Q: The target is a HEPN domain-containing protein from the Microgenomates group.

Target sequence: MNTYISLSSLAMDLDRVSLGLYRKSYKMADRFTQEALKRKKEIDTRKVKPYVAKLLDDMERSLQSRDYVRKAEDALMYSTLFQNAALKSK

Starting nanobody, numbered sequentially: EVQLVESGGGLVQAGGSLRLSCVASGISFSNNVTAWYRQPPGNERDWVATIHKKIKVYADSVKGRFTVSRDNAKNTLYLQMNSLEPEDTATYYCWDVDNDIWGQGTLVTVSS

The two are predicted to dock like this:
Amino acid sequence: MNTYISLSSLAMDLDRVSLGLYRKSYKMADRFTQEALKRKKEIDTRKVKPYVAKLLDDMERSLQSRDYVRKAEDALMYSTLFQNAALKSK
Amino acid sequence: EVQLVESGGGLVQAGGSLRLSCVASGISFSNNVTAWYRQPPGNERDWVATIHKKIKVYADSVKGRFTVSRDNAKNTLYLQMNSLEPEDTATYYCWDVDNDIWGQGTLVTVSS
């Protein structure tokens, strides 16, 4: 899968996690959390810059948080970071 | 005109500390992804640290010794470098990732 598409899709999943948590739409938030984790597993970390590989691990840990406010804030920040990384991969 | 200007580099003994600054003009760092890179003499530019809001990520070689931070009111990116080693000798560059703009660099030399 193309690195740009993978990172952009991950960013969109994380934006939806944040939105779901802020709206208290927890089924939505859980669905996109699972999509984000699936997307992470599909990304070949040898084809991304080192900082992106570390962000992927950090993002996965942040999605395990039971603090929904923190999880929503982190998801939005990671969404920005991965969209930025996607644009730089082209 | 947009500029990033690094400062704070110099000669330091191993085990010492330095604080680098990168001041932006013509843009705001507030919502941008920003980073520190370094270029050791005769080598390619290596990633050091990236910051976006509260999210900070570091290269393994500097983790625990270097801290990236940002003061948005001063539009300044910082790199606190502690426990410096000779292998940290490099020209350090700041990068605004969103705008794809690099600073001129500041030289750090760590002597034995």

A: All structures and binding outcomes here are computed predictions, and none is an experimental measurement.

Q: How does a nanobody with V33L, H52Y and V97W fare against the target, compared with the starting design?

A: It is predicted to fare far worse. In the starting binder, V33 in CDR1 rests on target L81 and N84, H52 in CDR2 on M77, T80 and L81, and V97 in CDR3 on N84 and K88, with a backbone hydrogen bond to K88. The variant has no reliable pose. All three side chains grow, so crowding is plausible, but no single mutation can be blamed.

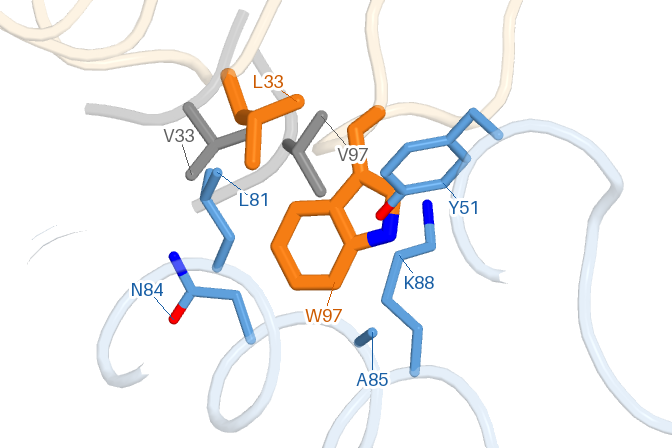
V97W and V33L near target L81, N84 and K88, with old side chains gray, new ones orange and target residues blue. Throughout, dashed lines are the polar contacts of just the one model drawn; the text follows the consensus of the predictions, so the two can differ.

Q: What is the effect of I55M, in CDR2, on binding?

A: Strongly unfavourable, by prediction. Binder I55 sits against target M77, Y78 and L81, and with methionine the complex cannot be placed with confidence. Both residues are hydrophobic, which suggests that this patch also needs the compact, branched shape of isoleucine.

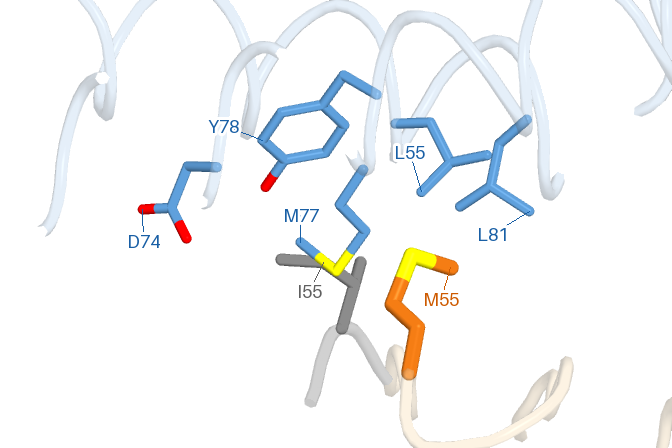
I55M beside target M77, Y78 and L81.

Q: If we swap in H52N, W95F and D98S, does the binder hold on any differently?

A: Yes, it is predicted to lose much of its hold, and no dependable pose emerges. Binder H52 gives up the ring that lies on target M77, T80 and L81. In CDR3, D98 loses the carboxylate that hydrogen-bonds to target N84, while W95 has no consistent contact to begin with. Their separate effects are unknown.

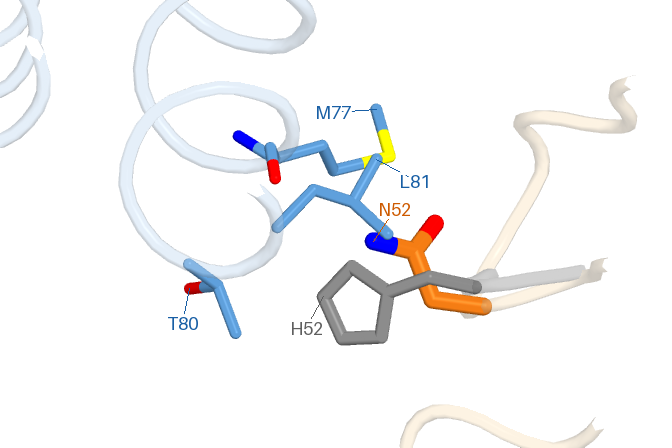
H52N overlaid on the earlier pose, near target M77, T80 and L81.

Q: How does H52Y fare on its own?

A: Far better in the prediction, and it becomes the working design. Binder Y52 touches the same target residues as histidine, M77, T80 and L81, so its larger aromatic ring probably covers this mostly nonpolar surface more fully. The first round's loss therefore seems to involve V33L, V97W or the combination.

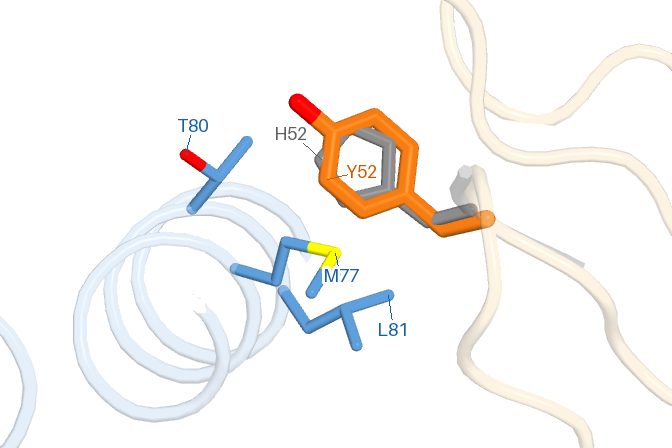
H52Y against target M77, T80 and L81.

Q: What do I55N, V57L and Y58K, all in CDR2, do to binding?

A: Predicted binding suffers badly. Binder I55 turns polar where it meets target M77, Y78 and L81, V57 grows where it meets target K54 and L55, and Y58, which only grazes target K54, takes on the same charge as that lysine. Asparagine on a hydrophobic patch is a reasonable suspect, but the variant yields no trustworthy structure to check.

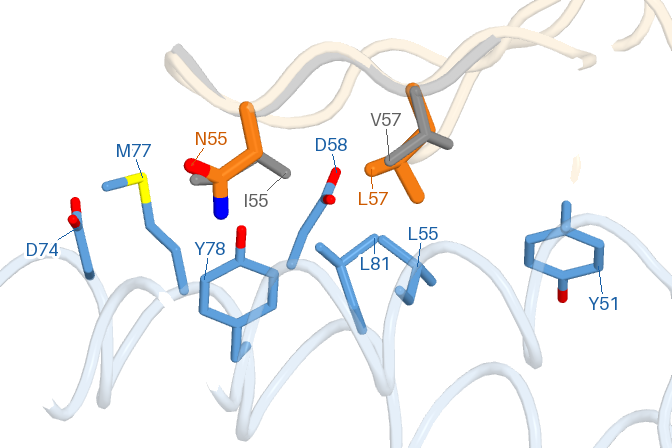
V57L and I55N overlaid on the earlier pose, near target L55, M77, Y78 and L81.

Q: Does Y52N change the binder's hold?

A: Yes, the modelled hold is much weaker, with no settled pose. A small polar amide probably cannot replace the binder's ring over target M77, T80 and L81. Single mutations now order this position as tyrosine, then histidine, with asparagine a poor substitute.

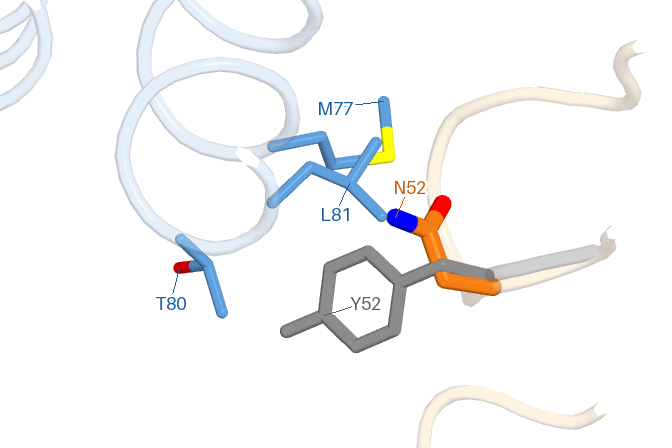
Y52N overlaid on the earlier pose, beside target M77, T80 and L81.

Q: How does T50L, in CDR2, compare with the working design?

A: It is predicted to fare better, and L50 joins Y52 in the working design. The binder's threonine and leucine both lean on target Y51. Leucine replaces a hydroxyl-bearing side chain with a longer hydrocarbon one, which likely suits that aromatic ring better.

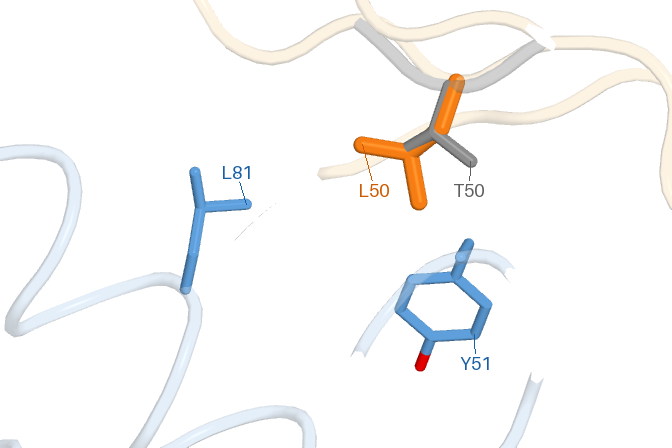
T50L with target Y51 and L81.

Q: What is the effect of L50W, Y52R and I55V?

A: The computed effect is very unfavourable, and the binder's placement becomes uncertain. The mutations put a bulky ring where leucine meets target Y51, a charge where tyrosine covers M77, T80 and L81, and a shorter side chain where isoleucine meets M77, Y78 and L81. Any of them could spoil the fit.

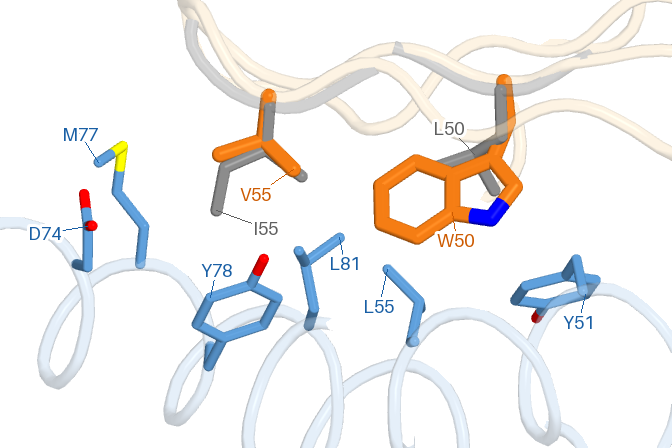
L50W and I55V overlaid on the earlier pose, near target Y51, M77, Y78 and L81.

Q: With N99T, in CDR3, does the binder hold on any differently?

A: Not really; the prediction is about the same as before. Neither asparagine nor threonine keeps a steady contact with the target, so there seems little to gain or lose. The working design keeps N99.

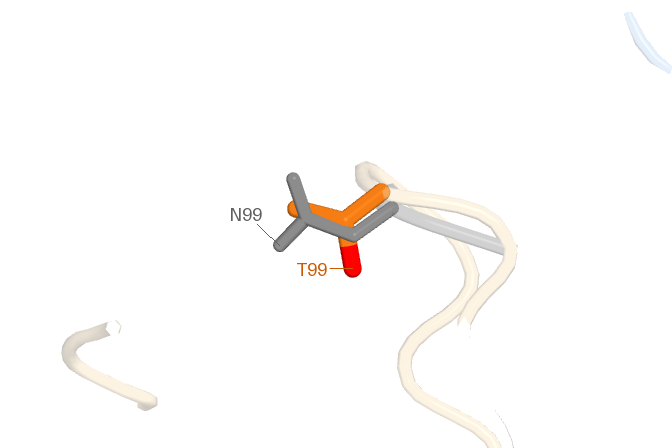
N99T, with no target residue close enough to draw.

Q: How does a variant with L50D, K53I and I55N fare?

A: Far worse, according to the prediction, and it docks differently. Binder L50, K53 and I55 previously touch target Y51, M77, Y78 and L81 between them. Now D50 lies against target F32 and forms a salt bridge with R16, N55 makes a backbone hydrogen bond to R16, and I53 has no lasting contact. Making two hydrophobic residues polar may undermine the original site, and the new bonds do not compensate.

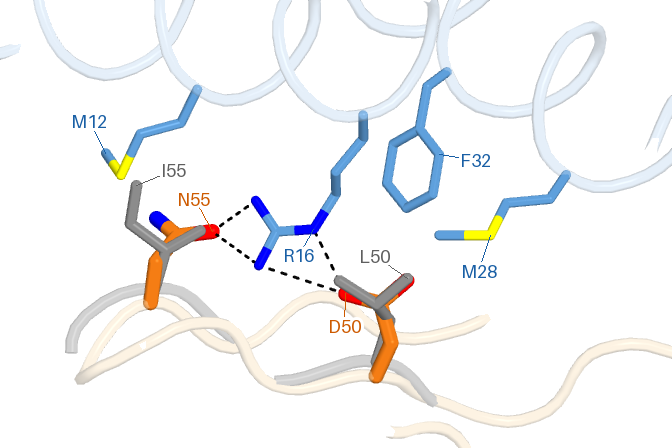
I55N and L50D near target R16 and F32, with the old binder overlaid on the new pose.

Q: What does K56I, in CDR2, do to binding?

A: Predicted binding is essentially unaltered. Binder K56 only brushes target D58, and isoleucine does likewise. The lysine's charge apparently contributes little despite the nearby acid, and K56 stays.

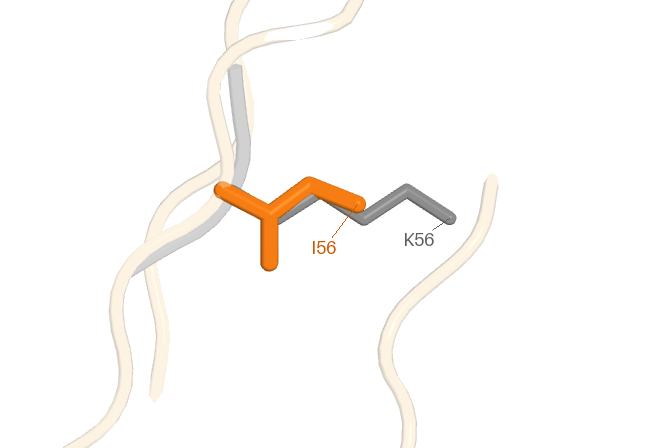
K56I, with no target residue near enough to be shown.

Q: If we swap in L50P, I55F and Y58F, does the hold change?

A: Yes, it is expected to weaken greatly, and no clear pose is found. Proline may distort the binder's backbone where L50 meets target Y51, and phenylalanine may be too large for the place I55 occupies against M77, Y78 and L81. Y58F removes a hydroxyl at the fringe, near target K54. The three effects cannot be separated.

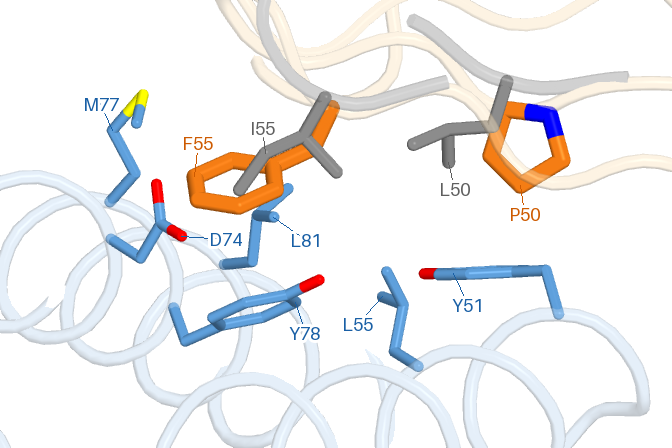
I55F and L50P overlaid on the earlier pose, near target Y51, M77, Y78 and L81.

Q: How do L50T, K53G and D100N fare together?

A: They are predicted to fare far worse, leaving no convincing pose. Binder K53 loses the side chain that lies on target M77, and D100 in CDR3 loses its charge at a marginal contact with K88. L50T restores the less favoured threonine at target Y51, but earlier designs dock with that residue, so the other mutations probably contribute.

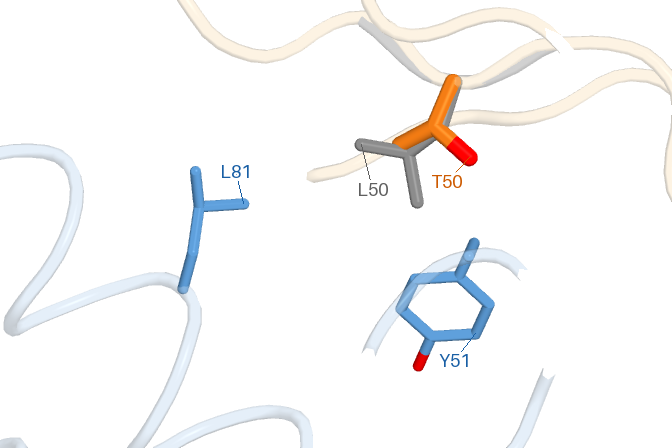
L50T overlaid on the earlier pose, near target Y51 and L81.

Q: What is the effect of L50F, Y52R and Y58F?

A: Strongly unfavourable in the prediction, with a shifted pose. Binder F50 touches target L81 as well as Y51, and F58 still only skims target K54. Binder R52 keeps M77 but trades T80 and L81 for L76, plus a salt bridge and a hydrogen bond to E73.

Elsewhere, binder V33 gains target M77 and T80, while W47 loses P50. Binder K53 leaves M77 and pairs with E73, which binder K54 releases. The added contacts apparently do not repay the disruption of the original fit.

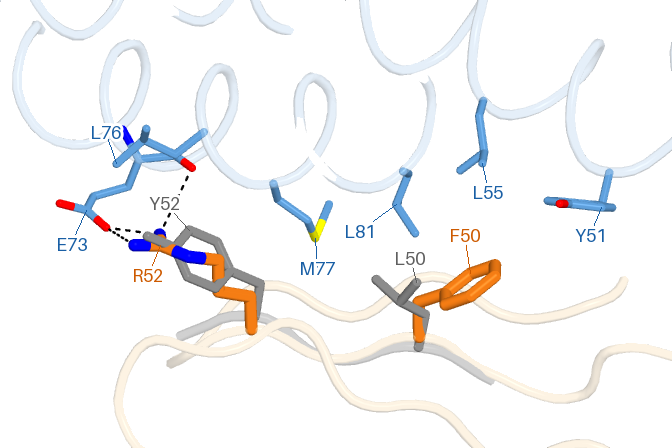
Y52R and L50F near target Y51, E73, L76, M77 and L81, with the old binder overlaid on the new pose.

Q: With V33I, K54R and N99T, does the binder hold on differently?

A: Yes, it is predicted to hold on better, and all three enter the working design. Binder V33 touches only target L81 by this stage, whereas I33 also reaches N84. Binder R54 keeps the lysine's salt bridges to target E73 and D74 and its contact with M77, and adds packing against R70 despite their like charges. N99T still makes no steady contact and is neutral alone, so the gain probably comes from V33I, K54R or both.

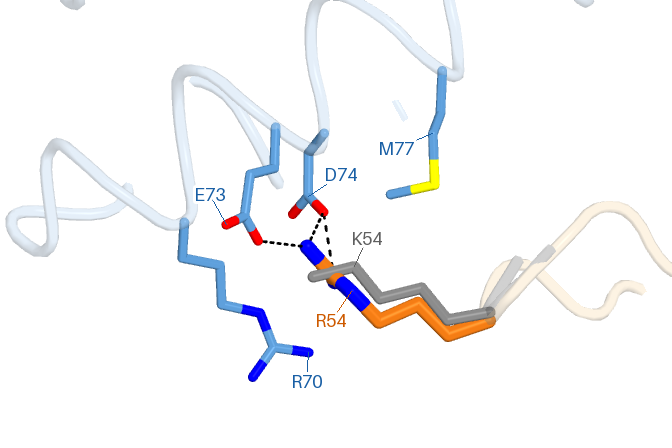
K54R among target R70, E73, D74 and M77.

Q: How does a variant with L50F, R54S and Y58R fare?

A: Its predicted binding is far worse, and its pose is unresolved. Serine cannot make the salt bridges from binder R54 to target E73 and D74. Phenylalanine also adds bulk at target Y51, and binder R58 brings a positive charge near target K54. The lost charge pairing is a plausible cause, though it is not isolated.

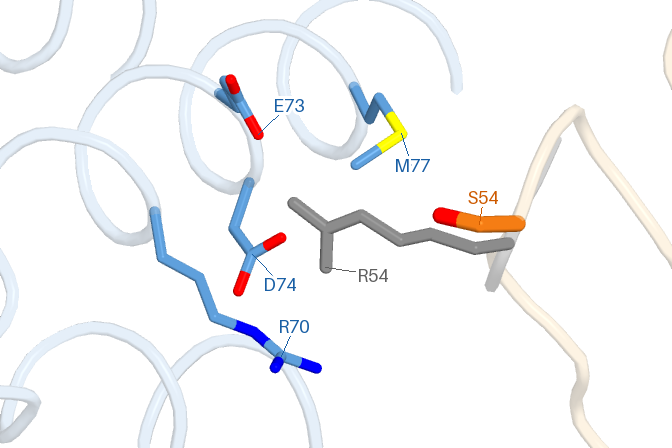
R54S overlaid on the earlier pose, near target R70, E73, D74 and M77.

Q: Which design is best overall?

A: The one carrying V33I, T50L, H52Y, K54R and N99T. It is predicted to bind far better than the starting nanobody, with a confidently modelled interface.

Final sequence: EVQLVESGGGLVQAGGSLRLSCVASGISFSNNITAWYRQPPGNERDWVALIYKRIKVYADSVKGRFTVSRDNAKNTLYLQMNSLEPEDTATYYCWDVDTDIWGQGTLVTVSS

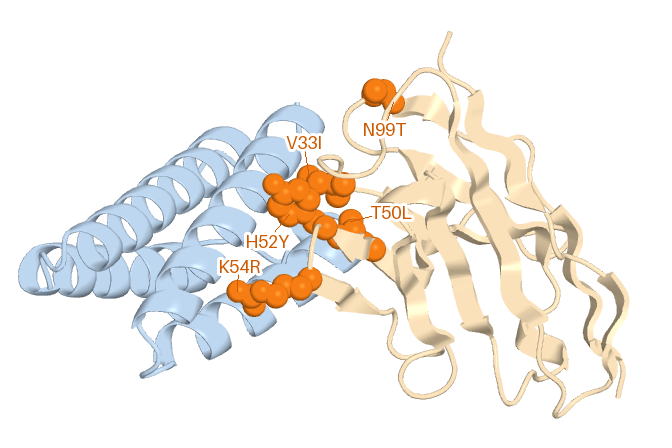
The final complex, with the target pale blue, the binder pale orange and side chains that differ from the start as orange spheres.

Q: What does this target want from a binder?

A: The predictions favour well-fitted nonpolar side chains on its helical surface, mostly supplied by CDR2. The clearest preferences are binder tyrosine at 52 over target M77, T80 and L81, isoleucine at 55 against M77, Y78 and L81, and leucine at 50 on Y51. They also favour a positive residue at binder 54 facing E73 and D74, and a branched one at 33 against L81, though the support for R54 and I33 comes from a joint change.

Around that core, binder W47 lies on target P50, Y51 and K54, binder K53 on M77, and binder V57 on target K54 and L55. Binder D60 pairs with target K54, and binder W95 and V97 meet K88. Binder positions 56 and 99 tolerate the substitutions tried.

The predictions argue against asparagine at binder 52 and methionine at 55. More tentatively, since these appear only in combinations, they discourage arginine at 52, other replacements at 55, aromatic residues, aspartate or proline at 50, and removing the charge at 54.